# Nanobody substitutions against a TonB family protein

The target is a TonB family protein from Duganella vulcania, possibly a single domain of it: MDTRACATPEYPPNAYRRGENGSVQLALLVGTDGRVIESKVQKSSGSNELDKAARKSLSQCKFKTTTGEAITEATWTSLTYVWTLD

The starting nanobody, numbered sequentially like the target, is: QVQLVESGGGLVQAGDSLRLACAASGITFSNYEMGWFRQAPGKEREYIARISSSGGSTYYADSVKGRYTISRDNAKNTAYLQMNSLKPEDTANYYCAASYLEAEGGIFGPYQYWGQGTQVTVSS

The predicted pose of the binder on its target:
Amino acid sequence: MDTRACATPEYPPNAYRRGENGSVQLALLVGTDGRVIESKVQKSSGSNELDKAARKSLSQCKFKTTTGEAITEATWTSLTYVWTLD
Amino acid sequence: QVQLVESGGGLVQAGDSLRLACAASGITFSNYEMGWFRQAPGKEREYIARISSSGGSTYYADSVKGRYTISRDNAKNTAYLQMNSLKPEDTANYYCAASYLEAEGGIFGPYQYWGQGTQVTVSS
């Protein structure tokens, strides 16, 4: 497995113990090299800790176009991440 | 001024079929992968189907596999979701989304544009 690939966010231990869950909508600014330059929370999960963990982990994602064409300019995109308990 | 507009939702009985459409404007539609999501009251948003920009590759969540078919007509800038054998648990707001980016490593890719949703209600 490529350790630099987009990783599943690690559940923050305190949020896990408190039973916090929910979905977070993030905006990610993707640069021309496919790396995340900036992130924002567009819609909170209801937990700041879950939101921050998702931002941190998903900001490590690398992106490419679905057609194989180059990304020609930095582009905002939206990603919804769902935090679920077992 | 990109817009994705869903249509075709409504109230139906269990066992019925519905066809949703997602009309796109303001993008070069044939460059975009399209996805369908749903969110039932009190539930998390669920990713249910995806179709590649050419239409040659599709994905379905296990909850709808075999009952739903995603398709697209690039000449009409429209994606479709055919929903058969509907169940009350399929009741949800259904959203389409468009992406020209995908995340390396297989995580559910980002979507740049989202529709406003169309309500599907399935009664017993």

All structures and effects on binding described here are computed predictions, not measurements.

## S53T/Y100F/G109I/Q112H

S53T/Y100F/G109I/Q112H is predicted to bind more weakly than its parent, the starting nanobody. In the parent's CDR3, Tyr100 hydrogen-bonds to target Thr75 and Gln112 to target Thr77, while Gly109 and CDR2's Ser53 only graze the target. Phenylalanine lacks tyrosine's hydroxyl, and histidine changes glutamine's bonding geometry. Either could matter, but the variant has no reliable pose to inspect.

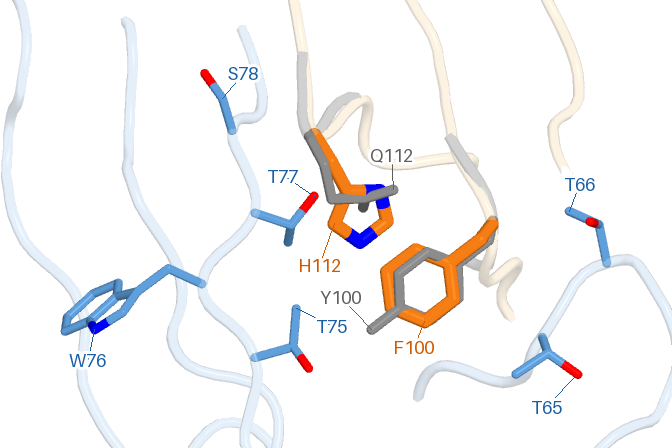
Y100F and Q112H overlaid on the parent's pose near target Thr65, Thr75 and Thr77, with old side chains gray, new ones orange and target residues blue. These views use one predicted model apiece and draw its polar contacts as dashes; a bond that most other predictions lack is treated as absent in the text.

## L101V/P110T

L101V/P110T is expected to leave binding about unchanged, so the parent stays. At CDR3 position 101, the shorter valine keeps leucine's contact with target Ile71 but trades Val30 and Thr65 for Phe63. Thr110 rests on target Phe63 and Thr77, as proline does, and adds Leu79. These compact side chains seem to redistribute the packing without improving it.

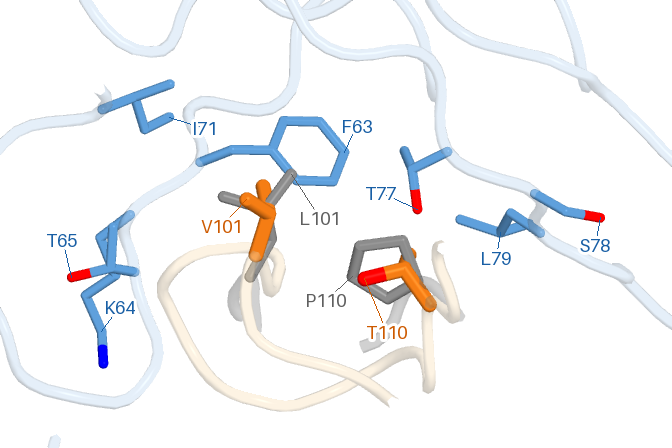
L101V and P110T beside target Phe63, Ile71, Thr77 and Leu79.

## N31G/E102P/I107W/P110D

N31G/E102P/I107W/P110D is expected to hurt badly, and no dependable pose emerges. The parent's Glu102 pairs its backbone with target Lys64 and forms a salt bridge to it. Proline has neither the charge nor a backbone NH. Aspartate at 110 brings charge toward target Phe63, tryptophan adds bulk where Ile107 meets target Cys6, and glycine removes the CDR1 side chain lying on target Thr67. Any of these could contribute.

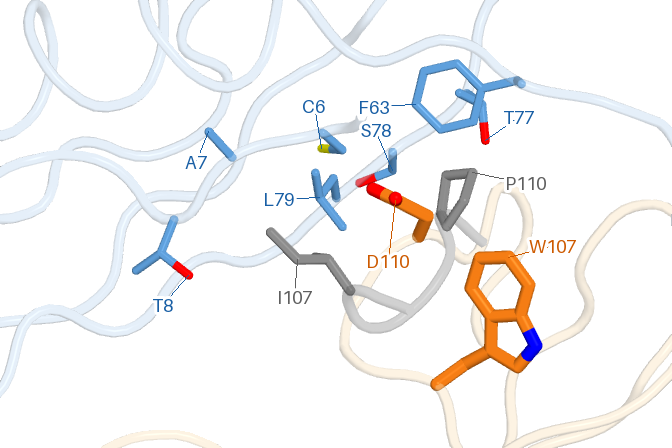
I107W and P110D overlaid on the parent's pose near target Cys6, Phe63 and Thr77.

## Q112N

Q112N is predicted to bind more weakly. Gln112, near the end of CDR3, lies against target Thr77 and hydrogen-bonds to it. Asparagine offers the same amide on a chain one carbon shorter, so it may lack the reach, although its pose is too uncertain to confirm this.

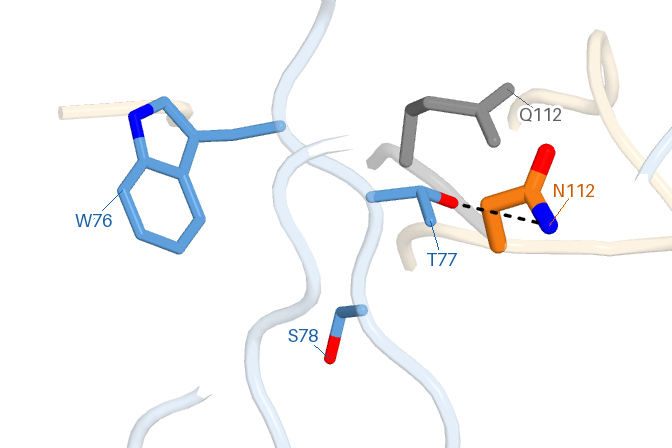
Q112N beside target Trp76, Thr77 and Ser78.

## Y100F/P110M

Y100F/P110M is predicted to bind about as well as the parent and is not carried forward. Phe100 keeps its packing on target Thr65 and its backbone pairing with Thr66, but loses Thr75. Met110 leaves proline's site on target Phe63 and Thr77 for the hydrophobic Leu58 and Tyr81. Meanwhile, the nanobody's Leu101 loses target Val30 and Ile71, and its Tyr111 gains a backbone bond to target Thr80. The tyrosine hydroxyl at 100 appears dispensable here, though gains may offset its loss.

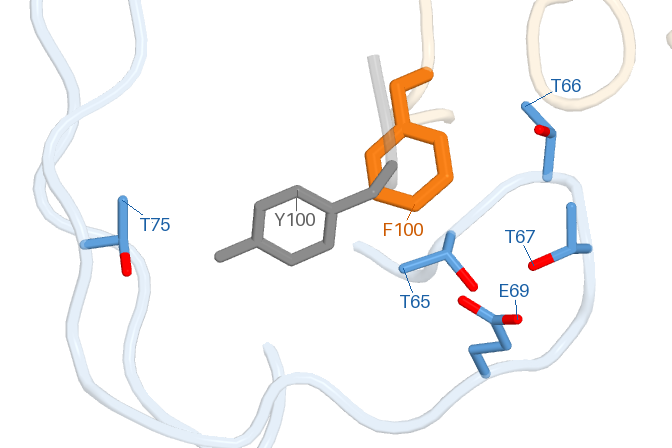
Y100F beside target Thr65, Thr66 and Thr75.

## Y111K

Y111K is expected to hurt, and its placement on the target is uncertain. The parent's Tyr111 pairs with target Ser78 through the backbone, which lysine could also do, so the contacts do not explain the result. A flexible, charged side chain may support this stretch of CDR3 less well.

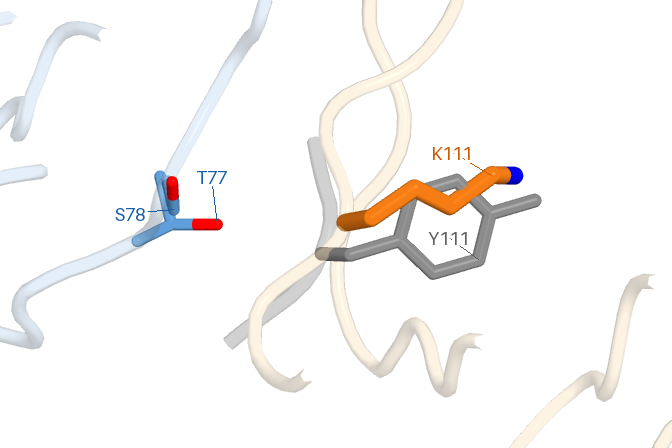
Y111K beside target Thr77 and Ser78.

## S53G/S99E/L101N/P110L

S53G/S99E/L101N/P110L is predicted to bind more weakly, with no trustworthy pose. The parent's Ser53 and Ser99 merely brush target Thr67 and Thr66, respectively. Leu101 sits against target Val30, Thr65 and Ile71, a largely nonpolar patch that probably suits asparagine poorly. Added charge at 99 or bulk at 110, beside target Phe63, could also be responsible.

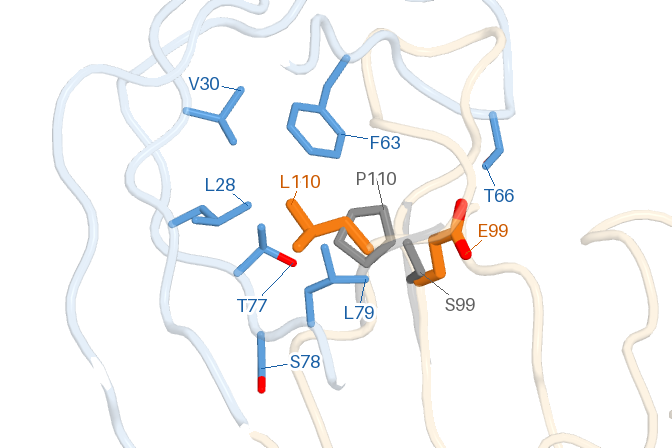
P110L and S99E overlaid on the parent's pose near target Phe63, Thr66, Thr77 and Leu79.

## S99H/L101E/A103I/G105V

S99H/L101E/A103I/G105V is expected to hurt substantially and yields no credible pose. Glutamate puts a charge where Leu101 meets nonpolar target side chains, a plausible cost. The other substitutions enlarge small CDR3 residues: Ser99 near target Thr66, Ala103 on target Phe63 and Gly105 near target Ala5. Crowding or lost loop flexibility may add to the effect.

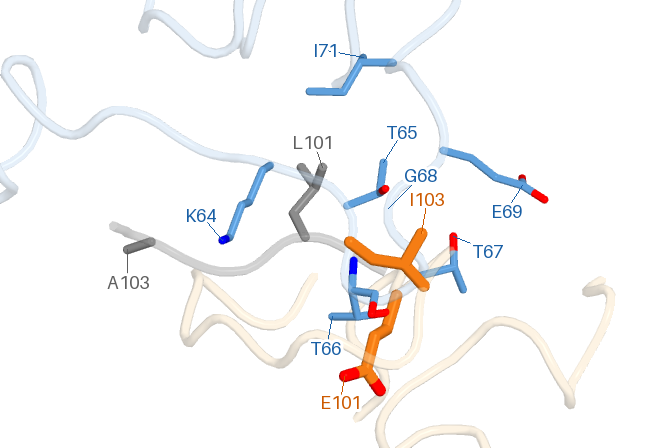
L101E and A103I overlaid on the parent's pose near target Lys64, Thr65 and Ile71.

## Q112H

Q112H alone is predicted to bind more weakly, again without a reliable pose. Histidine can hydrogen-bond, but its rigid ring may not reproduce glutamine's fit against target Thr77. Together with the asparagine result, this suggests that both length and flexibility matter at 112. It may also explain the first variant's decline.

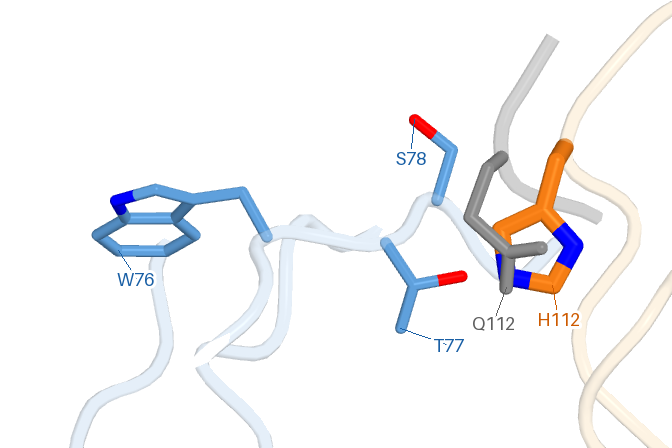
Q112H beside target Trp76, Thr77 and Ser78.

## L101V/A103V/P110T/Y111S

L101V/A103V/P110T/Y111S is predicted to bind more tightly and becomes the parent. Ala103 packs only on target Phe63, whereas Val103 also reaches Cys6 and Cys61. Val101 lies against target Phe63, Lys64, Ile71 and Thr77, and Thr110 makes lighter contact than proline. Ser111 keeps the backbone pairing with target Ser78 and adds a bond to Thr77, while the nanobody's Gln112 gains one to target Thr75.

Since L101V/P110T alone is neutral in the predictions, the gain probably involves A103V, Y111S or both. Valine's fuller coverage of a hydrophobic patch is one possible cause.

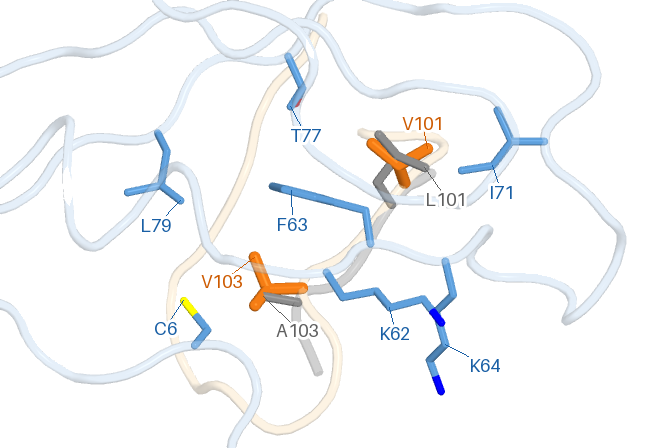
L101V and A103V beside target Cys6, Phe63, Ile71 and Thr77.

## E33L/S111Y

E33L/S111Y is expected to help, and this variant takes over as the parent. In CDR1, Glu33 scarcely reaches target Thr66, but Leu33 packs against it, offering a nonpolar partner for threonine's methyl group. The restored Tyr111 keeps the bond to target Thr77, though the pairing with Ser78 drops out. The pose shifts, and the nanobody's Ser99 and Tyr100 gain hydrogen bonds to target Thr66 and Thr72, respectively. Neither substitution can be credited alone.

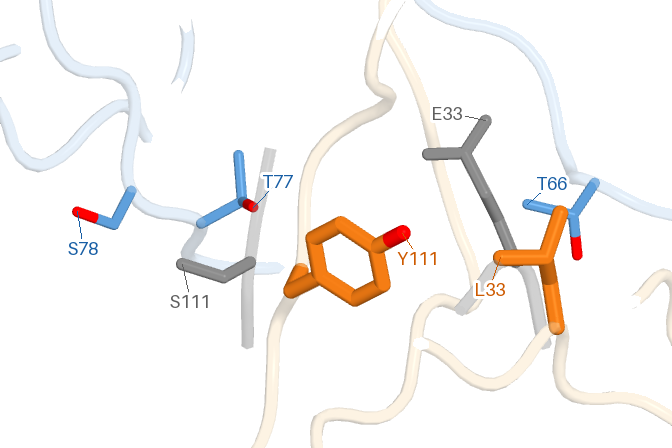
S111Y and E33L beside target Thr66, Thr77 and Ser78.

## N31D/Y100T/V103I/F108L

N31D/Y100T/V103I/F108L is predicted to bind much more weakly. Thr100 loses tyrosine's packing on target Thr65 and its bonds to Thr66 and Thr72. Ile103 keeps target Cys61 and Phe63 but gives up Cys6 and Leu79. Leu108 finds no steady partner, where phenylalanine touches target Thr3, and Asp31 remains marginal. The pose shifts and Leu33 leaves target Thr66. Removing aromatic rings may cost more than the new bonds between the nanobody's Ser53 and target Thr66 repay.

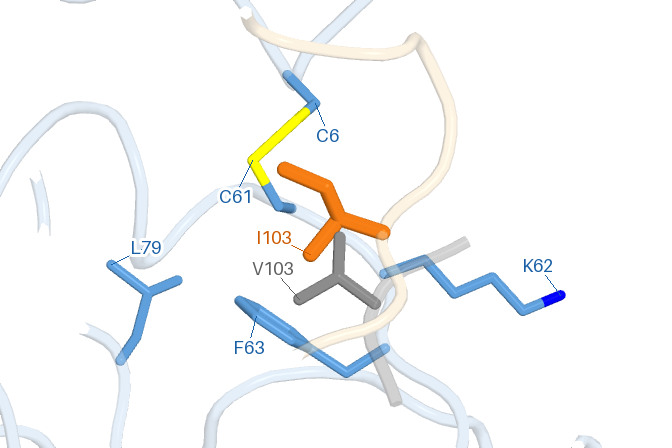
V103I beside target Cys6, Cys61, Phe63 and Leu79.

## L33I/E104D/G109V/T110K

L33I/E104D/G109V/T110K is expected to hurt severely and leaves the pose unresolved. The parent's Glu104 pairs its backbone with target Lys62 and lies along Lys62 and Lys64, so aspartate keeps the charge but may fall short. Lysine at 110 brings charge to threonine's site on target Phe63 and Thr77. Isoleucine reshapes Leu33's contact with target Thr66, and valine may constrain the loop at Gly109, which has no steady partner. Their effects cannot be separated.

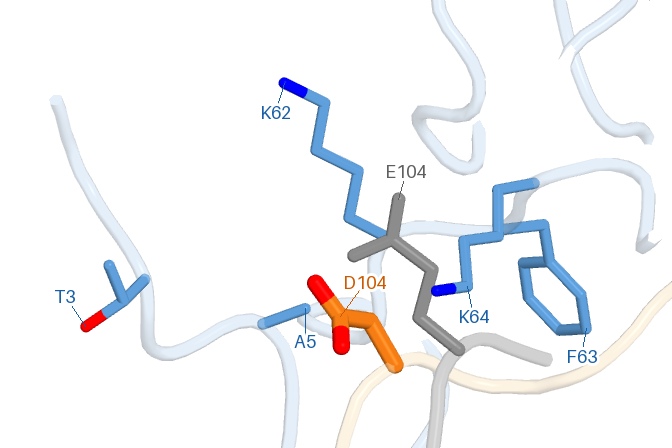
E104D beside target Lys62, Phe63 and Lys64.

## G109E

G109E is predicted to bind much more tightly and is adopted as the parent. Glycine has no stable target contact, and glutamate only skims target Ser78 and Leu79, so direct contacts do not explain the gain. The pose shifts: the nanobody's Asn31 packs on target Thr67, its Tyr100 trades a hydrogen bond to Thr72 for one to Thr67, and framework Glu44 bonds to target Ser23. Replacing a flexible glycine may steady CDR3 in a shape that seats its neighbors better.

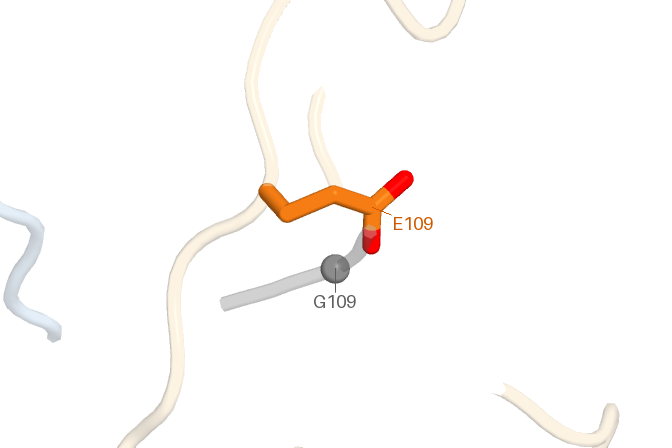
G109E, with no target residue close enough to be drawn.

## N31W/S99L/E104D/T110Q

N31W/S99L/E104D/T110Q is predicted to bind far more weakly, with no convincing pose. The parent's Thr110 now nestles against target Phe63, Thr77, Ser78 and Leu79 and hydrogen-bonds to Thr77, a fit that the longer glutamine may spoil. Tryptophan at 31 and leucine at 99 add bulk near target Thr66, and aspartate again shortens the side chain beside target Lys62 and Lys64. No single cause is isolated.

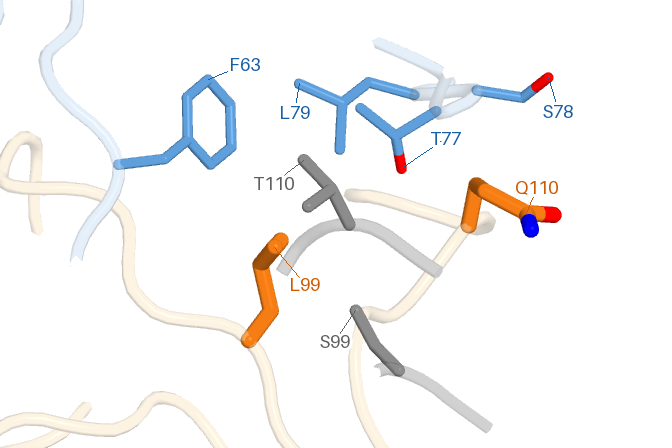
T110Q and S99L, with target Phe63, Thr77, Ser78 and Leu79.

## S53R

S53R is expected to hurt greatly, so the parent is retained. Ser53 in CDR2 hardly meets target Thr66, while arginine packs on Thr67. Despite this and other gains, the nanobody's Leu33 loses target Thr66, Val101 loses target Thr75 and Ile107 loses target Cys6. The large, charged side chain may unsettle packing across the interface, so a new contact need not be an improvement.

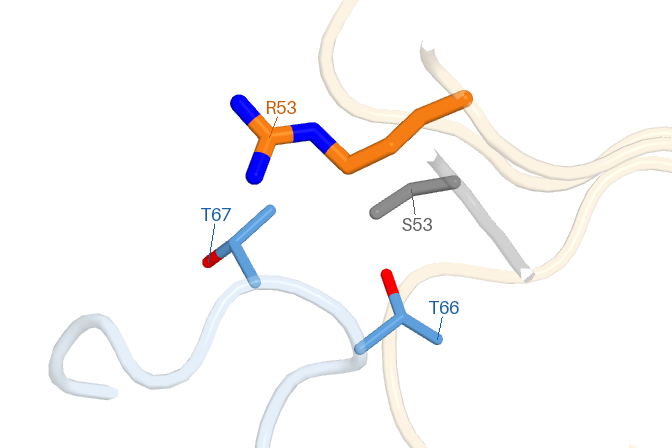
S53R beside target Thr66 and Thr67.

## The resulting nanobody and the target's preferences

The best design overall carries E33L/L101V/A103V/G109E/P110T. It has a confidently modelled interface and is predicted to bind much more tightly than the starting nanobody.

Its sequence is: QVQLVESGGGLVQAGDSLRLACAASGITFSNYLMGWFRQAPGKEREYIARISSSGGSTYYADSVKGRYTISRDNAKNTAYLQMNSLKPEDTANYYCAASYVEVEGGIFETYQYWGQGTQVTVSS

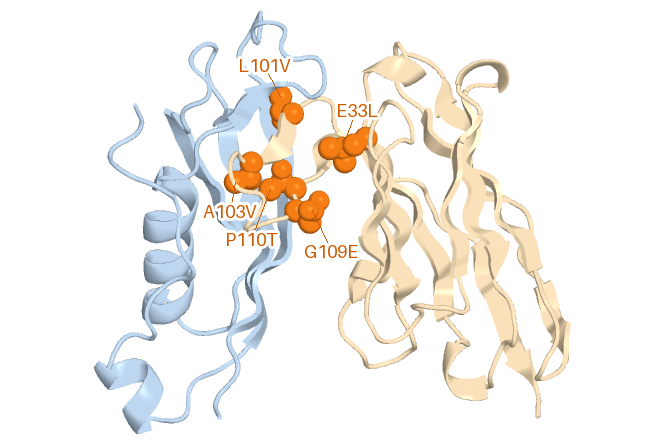
The whole final complex, with the target pale blue, the nanobody pale orange and side chains that differ from the start as orange spheres.

The predictions favor a CDR3 that pairs its backbone with the target's: Tyr100 with Thr66, Glu102 with Lys64, Glu104 with Lys62 and Tyr111 with Ser78. An aromatic ring at nanobody position 100 and glutamates beside the target's lysines suit this arrangement. Compact valines at 101 and 103 flank target Phe63, while the nanobody's Ile107 and Phe108 cover target Cys6 and Ala7, with Phe108 extending to Leu58, Cys61, Leu79 and Tyr81.

The target's threonines suit a mix of packing and hydrogen bonding, supplied by the nanobody's Asn31 and Leu33 around Thr66 and Thr67, and its Thr110 and Gln112 around Thr75 and Thr77. Glutamate at 109 is strongly favored over glycine, apparently for indirect reasons.

Single substitutions argue against arginine at nanobody position 53, lysine at 111, and asparagine or histidine at 112. Less certainly, because they appear only in combinations, the predictions disfavor polar residues at 101, proline at 102, isoleucine at 103, aspartate at 104, charge at 110 and loss of the rings at 100 and 108.